# Design review: a nanobody against an Alba-like domain protein

The target was the DNA/RNA-binding protein Alba-like domain-containing protein from Arcella intermedia.

Target sequence: MSLFFYVDLATRFLEKGEHTVTLSALGFAITTAVTIAEILKGQDVVKIERIKTSLTTATDQNTQKPKIDIILRKSDNFNTVIEKKKTLAAENKAIREALNAVREKVQERIGKKST

Starting nanobody, numbered sequentially along the chain: EVQLVESGGGLVQAGGSLRLSCVASGIAVRKSTLAWYRQPPGNERDWVATIAGAFFMYADSVKGRFTVSRDNAKNTLYLQMNSLEPEDTATYYCWDQRRKIWGQGTLVTVSS

Structure prediction before any mutation:
Amino acid sequence: MSLFFYVDLATRFLEKGEHTVTLSALGFAITTAVTIAEILKGQDVVKIERIKTSLTTATDQNTQKPKIDIILRKSDNFNTVIEKKKTLAAENKAIREALNAVREKVQERIGKKST
Amino acid sequence: EVQLVESGGGLVQAGGSLRLSCVASGIAVRKSTLAWYRQPPGNERDWVATIAGAFFMYADSVKGRFTVSRDNAKNTLYLQMNSLEPEDTATYYCWDQRRKIWGQGTLVTVSS
Repeated sequence: MSLFFYVDLATRFLEKGEHTVTLSALGFAITTAVTIAEILKGQDVVKIERIKTSLTTATDQNTQKPKIDIILRKSDNFNTVIEKKKTLAAENKAIREALNAVREKVQERIGKKST
Repeated sequence: EVQLVESGGGLVQAGGSLRLSCVASGIAVRKSTLAWYRQPPGNERDWVATIAGAFFMYADSVKGRFTVSRDNAKNTLYLQMNSLEPEDTATYYCWDQRRKIWGQGTLVTVSS
């Protein structure tokens, strides 16, 4: 899964009414978790409320791994940012639908002439 | 064919603990994005937690109390629930994000 999948997932859960979302990662994934949190912060979707670190033992292994917990909350501008994203998505959808309609007309004309 | 089968639900006292299991077939849990959802009686399904690789996300209502994990050898996803409250009473479902497949659910009842 790409980084942007998790960015979008966290954004959607906050929109659905979650006050916070906690992003957790083990071992080498810690660097990626920090990147996801900073992308969301840079978009002004979230503020980083708290960062916790710990050592934990993996259930299927008898070794300790470093763990991070990043607590994310809605930014002050959350609603404004989300409305801008929705407006842009609606405009892009309308453009794609118009382009597809043109393609279908061209294909229909080509298909009829080659019959 | 992909199947998700939850188990481990039951009746538990407030403050107690319970571990749910979701046994997968037809997919590798290690390579999947899986989630736990719960449906309180008479309500919509609410997101609880998501696991993908070494990444985890938790809803605010369960952070610090619930832990998602997996056992790749048993192809099983777990939800460890601690400090249970009556508000945690719900049917708990396993979800495969990619294939949009639900398990059958397992009922958890927390009495006060």

All structures and changes in binding were computed, and none was checked by experiment.

## Round 1: Phe55→Tyr

Following Phe55→Tyr in the binder's CDR2, the complex was predicted to be less stable. Phe55 had rested against the target's helical residues Tyr6, Ala33 and Ile36. Tyrosine kept Tyr6 but traded the other two for Ala25, Ala29 and a hydrogen bond to Thr32, while binder Met57 lost target Leu23. The new polar bond apparently did not repay the lost hydrophobic packing. The starting design remained the incumbent.

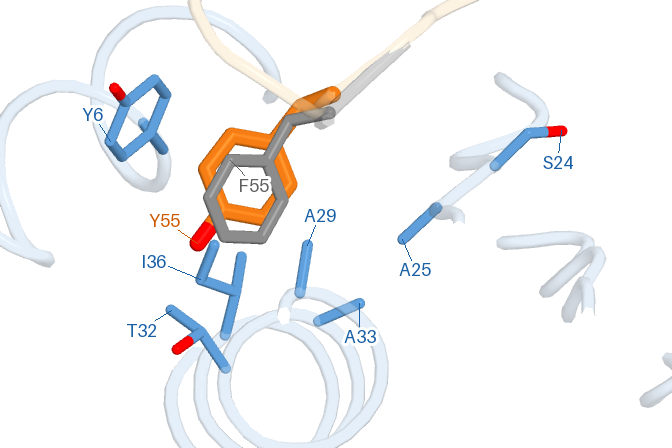
Phe55→Tyr, with the old side chain in gray, the new one in orange and target residues, including Tyr6, Thr32, Ala33 and Ile36, in blue. Dashes in these pictures mark polar contacts in a single prediction; the text counts only contacts that most of the models share.

## Round 2: Met57→Gly

The predicted effect of Met57→Gly in CDR2 was a large reduction in target engagement. Methionine had reached Leu9 and Phe13 on a target helix and Leu23 on a strand; with glycine, the binder could not be placed reliably. Removing the side chain probably emptied a hydrophobic space and loosened the backbone. Met57 stayed.

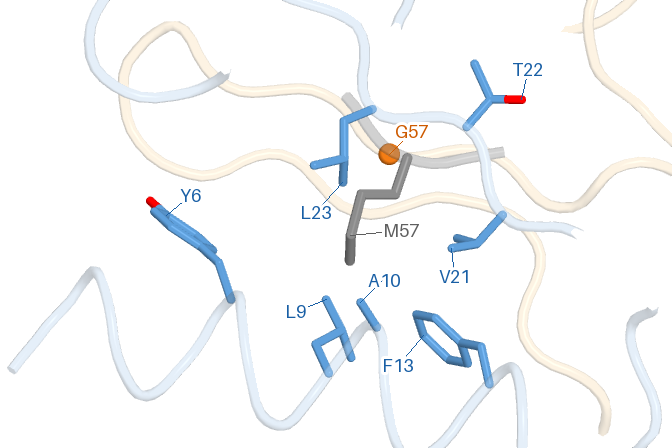
Met57→Gly beside target Leu9, Phe13 and Leu23.

## Round 3: Phe55→Trp

Summed up briefly, the prediction for Phe55→Trp was much worse. No dependable binding arrangement emerged to compare with phenylalanine's contacts at target Tyr6, Ala33 and Ile36. The larger indole may have fitted poorly among these helical residues, and the mutation was dropped.

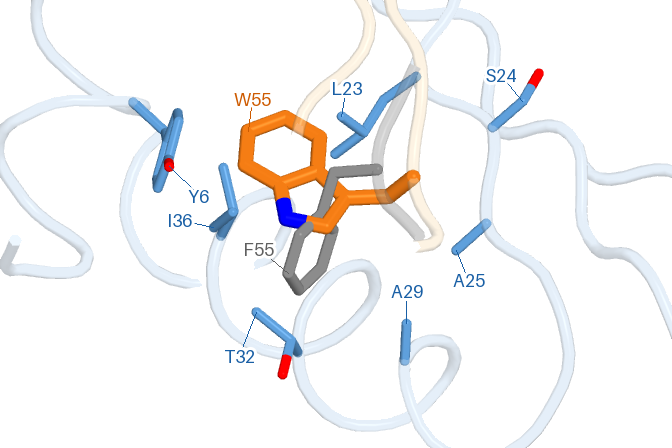
Phe55→Trp among target Tyr6, Leu23, Thr32 and Ile36.

## Round 4: Phe56→Thr/Ala59→Val

The CDR2 pair Phe56→Thr/Ala59→Val gave a binder expected to be far looser than the incumbent. Phe56 had made a backbone hydrogen bond with target Ser24 and lain against Ser24 and Leu26, whereas Ala59 had only grazed target Glu18 and Thr20. The mutant's placement was uncertain, so neither β-branched replacement could be singled out. Both were discarded.

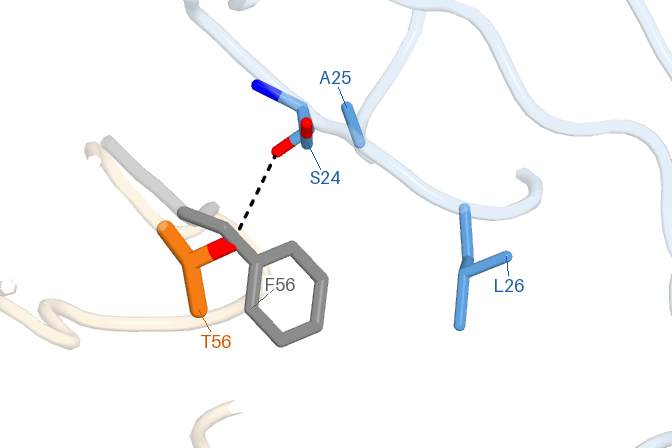
Phe56→Thr with target Ser24, Ala25 and Leu26.

## Round 5: Ala54→Gly

After Ala54→Gly in CDR2, the modelled complex was more stable. Glycine preserved the backbone hydrogen bond with Leu26 on the target strand but gave up alanine's packing against that residue. The contacts did not explain the gain, although a freer backbone might have eased the strand pairing. This variant became the incumbent.

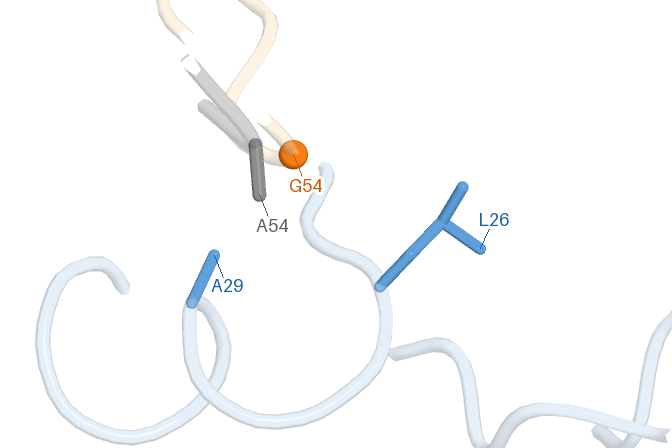
Ala54→Gly near target Leu26 and Ala29.

## Round 6: Gln97→Asp

Gln97→Asp in CDR3 reduced computed target engagement relative to the incumbent. Glutamine had touched target Met1 and Phe5; aspartate instead formed a salt bridge with target Arg12. Binder Lys100 also came near that arginine, and binder Thr33 gained target Phe5 but lost its hydrogen bond to Tyr6. Lost packing and repulsion between the positive charges may have outweighed the salt bridge. Gln97 was retained.

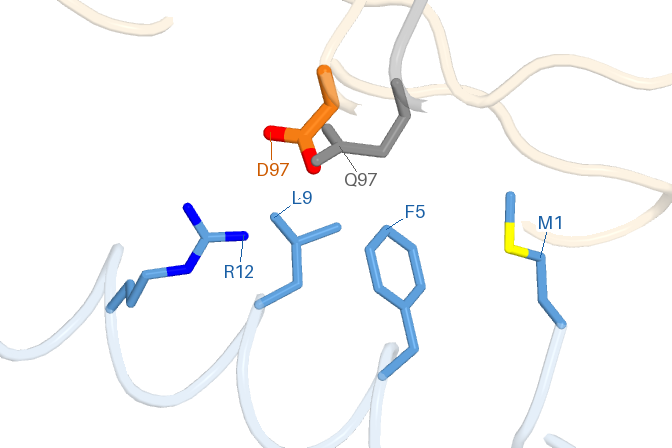
Gln97→Asp with target Met1, Phe5, Leu9 and Arg12.

## Round 7: Ala52→Leu/Phe55→Tyr

For Ala52→Leu/Phe55→Tyr, the predicted verdict was far worse. Both original CDR2 residues had leaned on target Tyr6, and Phe55 also on Leu23, Ala33 and Ile36. The mutant yielded no trustworthy model of the complex. Tyrosine had already been unfavorable alone, and leucine may have added crowding at Tyr6, but it was never tested separately. The incumbent stood.

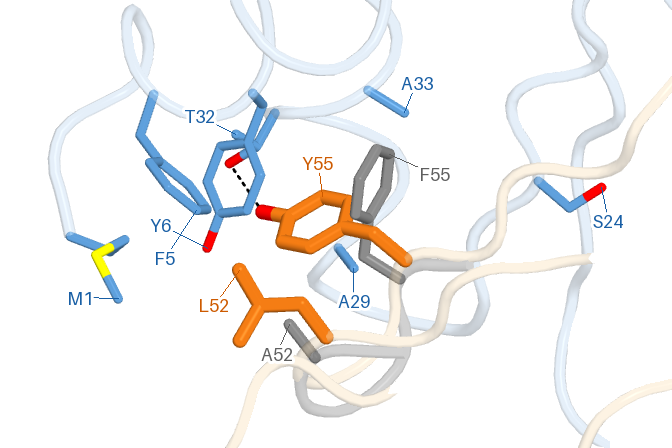
Ala52→Leu/Phe55→Tyr beside target Phe5, Tyr6, Thr32 and Ala33.

## Round 8: Gly54→Ala/Phe56→Trp

With Gly54→Ala/Phe56→Trp, the resulting nanobody was predicted to bind much more loosely. Both backbone bonds to the target strand survived, and tryptophan added Ala25 to the contacts with Ser24 and Leu26. Binder Thr33 gained target Phe5, while binder Lys63 approached the similarly charged target Arg50. Undoing the favorable glycine probably contributed, but its cost could not be separated from tryptophan's. Neither mutation was kept.

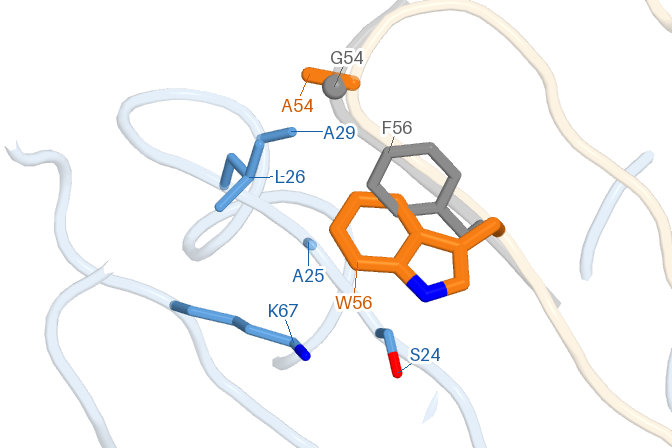
Gly54→Ala/Phe56→Trp along target Ser24, Ala25 and Leu26.

## Round 9: Gly54→Phe/Arg98→Gly

Following Gly54→Phe/Arg98→Gly, the complex was computed to be more stable. Phe54 held the backbone bond with target Leu26 and added packing against Leu26 and Phe28. In CDR3, Arg98 had rested on target Met1, which glycine scarcely reached, and binder Thr33 now packed against target Tyr6. Covering hydrophobic surface with an aromatic ring was a plausible benefit, though the pairing left the credit undivided. Both mutations entered the incumbent.

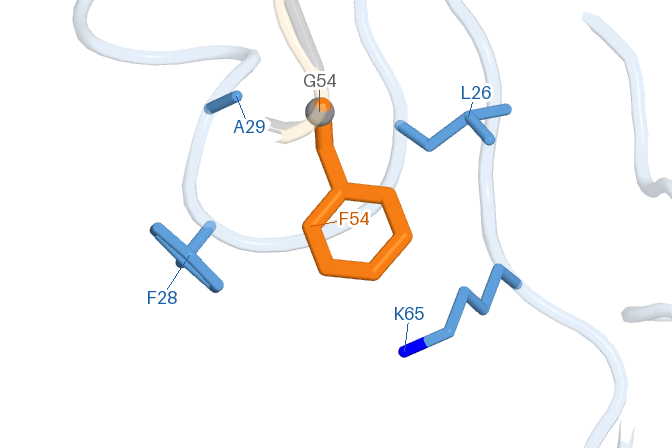
Gly54→Phe with target Leu26, Phe28, Ala29 and Lys65.

## Round 10: Thr33→Phe

The effect of Thr33→Phe in CDR1 was a sharp fall in predicted engagement. Threonine had contacted target Met1 and Tyr6 and hydrogen-bonded to the latter. Phenylalanine touched Met1 and Phe5 but left Tyr6, and the binder's framework Trp47 lost target Val21. The ring may have been too bulky to sit beside this helix without shifting the interface. Thr33 stayed.

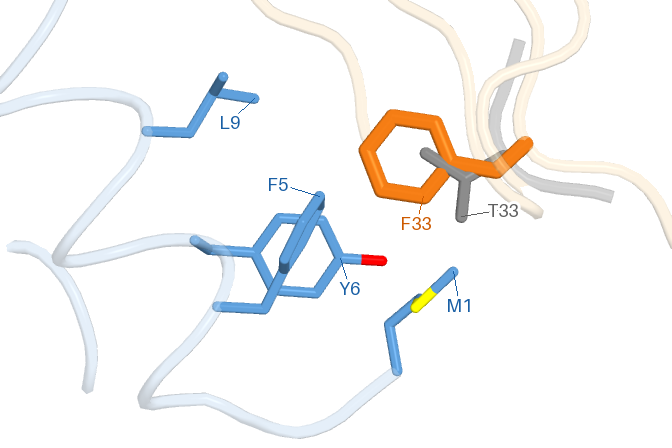
Thr33→Phe next to target Met1, Phe5, Tyr6 and Leu9.

## Round 11: Phe56→Met

In a word, the prediction for Phe56→Met was better. Methionine kept the backbone bond and packing with target Ser24 but let go of Leu26. Elsewhere, binder Trp47 gained target Glu18 and binder Tyr58 gained Ser24, while binder Met57 lost target Ala10. A slimmer, flexible side chain may have let CDR2 settle more comfortably along the strand. Met56 joined the incumbent.

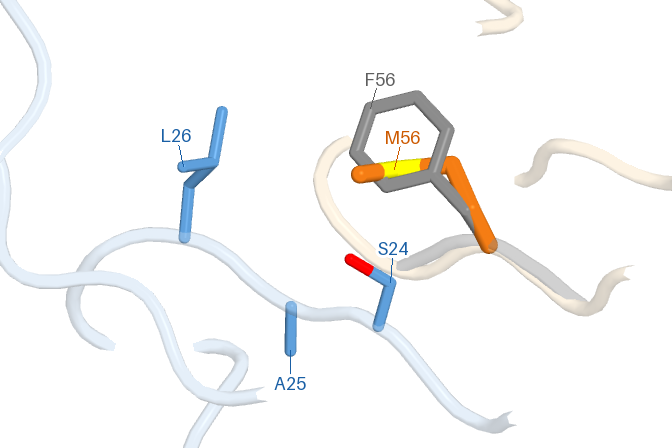
Phe56→Met beside target Ser24, Ala25 and Leu26.

## Round 12: Phe54→Gly/Gln97→Asp

Phe54→Gly/Gln97→Asp produced a binder modelled as far looser than the incumbent. Gly54 retained only the backbone bond with target Leu26, and Asp97 merely brushed target Phe5, where glutamine had packed. Binder Met56 picked up Leu26, but binder Thr33 lost its hydrogen bond to target Tyr6. The drop exceeded that for Asp97 alone, hinting that Phe54 mattered, although the backgrounds differed. The pair was rejected.

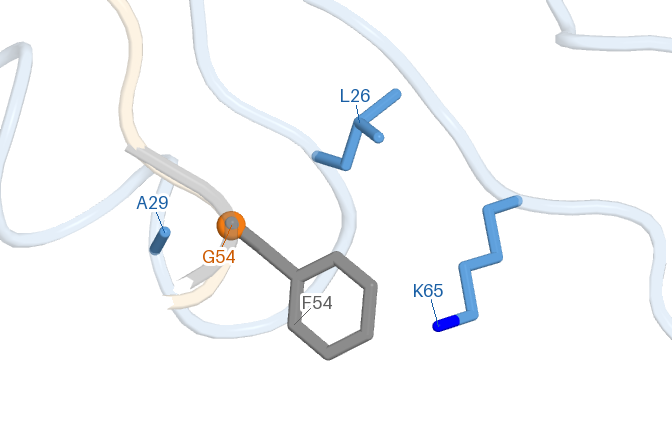
Phe54→Gly near target Leu26, Ala29 and Lys65.

## Round 13: Met57→Leu

After Met57→Leu, the predicted complex was less stable. Leucine maintained the contacts with target Leu9 and Leu23 and added Val21. However, binder Phe54 lost both its backbone bond and its packing with target Leu26, touching Ala29 instead. Binder Phe55 gained target Ala25 and Ala29, and the bond from binder Thr33 to target Tyr6 disappeared. The branched side chain seemed to push CDR2 out of alignment, so Met57 was retained.

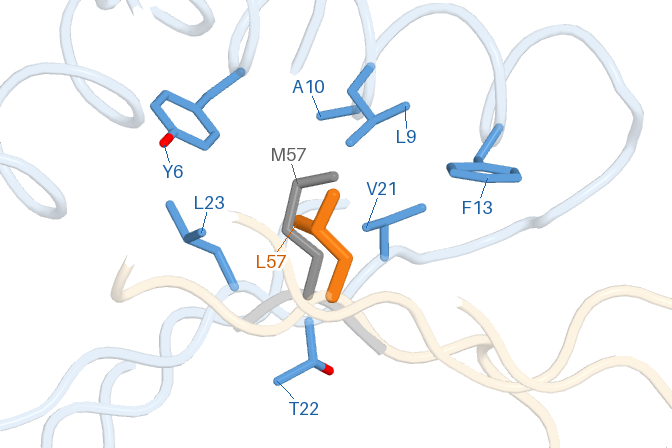
Met57→Leu among target Leu9, Phe13, Val21 and Leu23.

## Round 14: Phe55→Trp

Phe55→Trp, now made on the updated incumbent, lowered computed target engagement. Tryptophan kept target Tyr6 and Ile36 but exchanged Leu23 and Ala33 for Ala25 and Thr32. Binder Phe54 stopped packing against target Leu26, while binder Met57 regained target Ala10. Tyrosine had made a similar shift, suggesting that this site poorly accommodated anything larger than phenylalanine. Phe55 stayed.

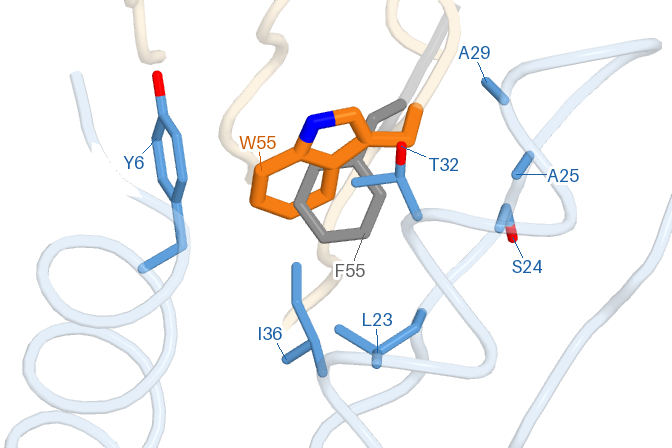
Phe55→Trp with target Tyr6, Leu23, Ala25, Thr32 and Ile36.

## Round 15: Thr33→Ile

The one-word summary of Thr33→Ile, as predicted, was neutral. Isoleucine could not form threonine's hydrogen bond to target Tyr6, but it lay against Met1, Phe5 and Tyr6. Nonpolar contact from another β-branched residue apparently compensated, which suggested that phenylalanine's earlier penalty involved more than the missing bond. The incumbent kept Thr33.

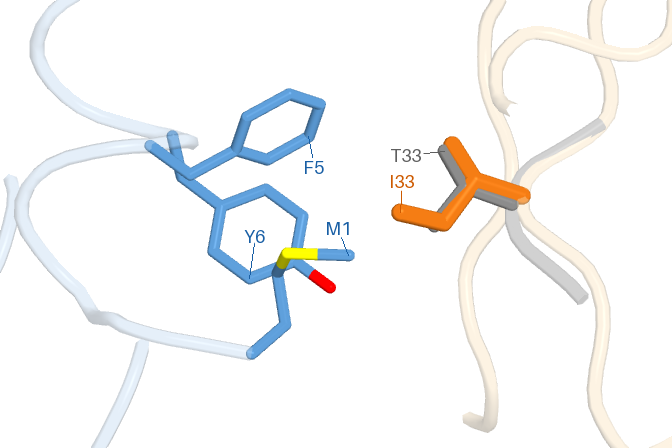
Thr33→Ile beside target Met1, Phe5 and Tyr6.

## Round 16: Phe54→Ala/Met56→Phe

Phe54→Ala/Met56→Phe restored two starting residues, and the result was expected to bind far more loosely. The backbone bonds with target Ser24 and Leu26 persisted, while packing against Leu26 passed from binder position 54 to 56. Binder Met57 gained target Ala10, and framework Lys63 lost its hydrogen bond to target Thr20. Gly98 was still present, so it could not sustain the accumulated predicted gain by itself. Both reversions were discarded.

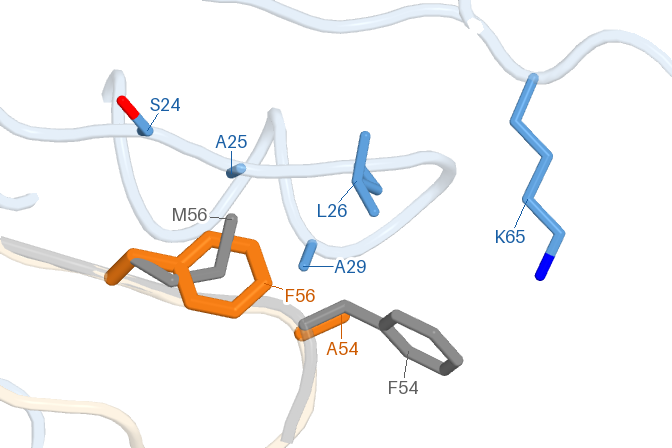
Phe54→Ala/Met56→Phe along target Ser24, Leu26 and Ala29.

## The final design and what the target wants

The best design came from round 11 and carried Ala54→Phe/Phe56→Met/Arg98→Gly relative to the start. It was predicted to bind far better than the starting nanobody, and its interface was modelled with confidence.

Final sequence: EVQLVESGGGLVQAGGSLRLSCVASGIAVRKSTLAWYRQPPGNERDWVATIAGFFMMYADSVKGRFTVSRDNAKNTLYLQMNSLEPEDTATYYCWDQGRKIWGQGTLVTVSS

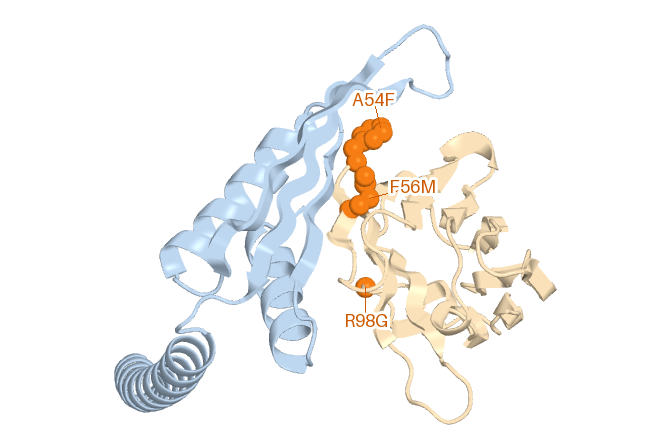
The whole final complex, with the target in pale blue, the binder in pale orange and side chains that differ from the start as orange spheres.

The predictions favored a CDR2 that paired with the target strand, through backbone hydrogen bonds from binder positions 54, 56 and 58 to target Leu26, Ser24 and Thr22, respectively. The intervening side chains supplied hydrophobic anchors: phenylalanine at 55 against target Tyr6, Leu23, Ala33 and Ile36, and unbranched methionine at 57 against Leu9 and Leu23. Flexible methionine was also preferred to phenylalanine at 56. At 54, glycine beat alanine, and phenylalanine did better still when introduced with Gly98.

Around that core, the models favored threonine or isoleucine at binder position 33 beside target Tyr6, and glutamine over aspartate at 97 beside target Phe5. In the framework, Trp47 covered target Phe13, Glu18 and Val21, while Asp60 and Lys63 hydrogen-bonded to target Thr20; these binder positions were never varied.

The predictions argued against tyrosine or tryptophan at 55, glycine or leucine at 57, and phenylalanine at 33. Leu52, Thr56, Trp56 and Val59 appeared only in unfavorable pairs and so remained suspects. A new hydrogen bond or salt bridge did not improve predicted binding where it came at the expense of existing packing against the target's helices.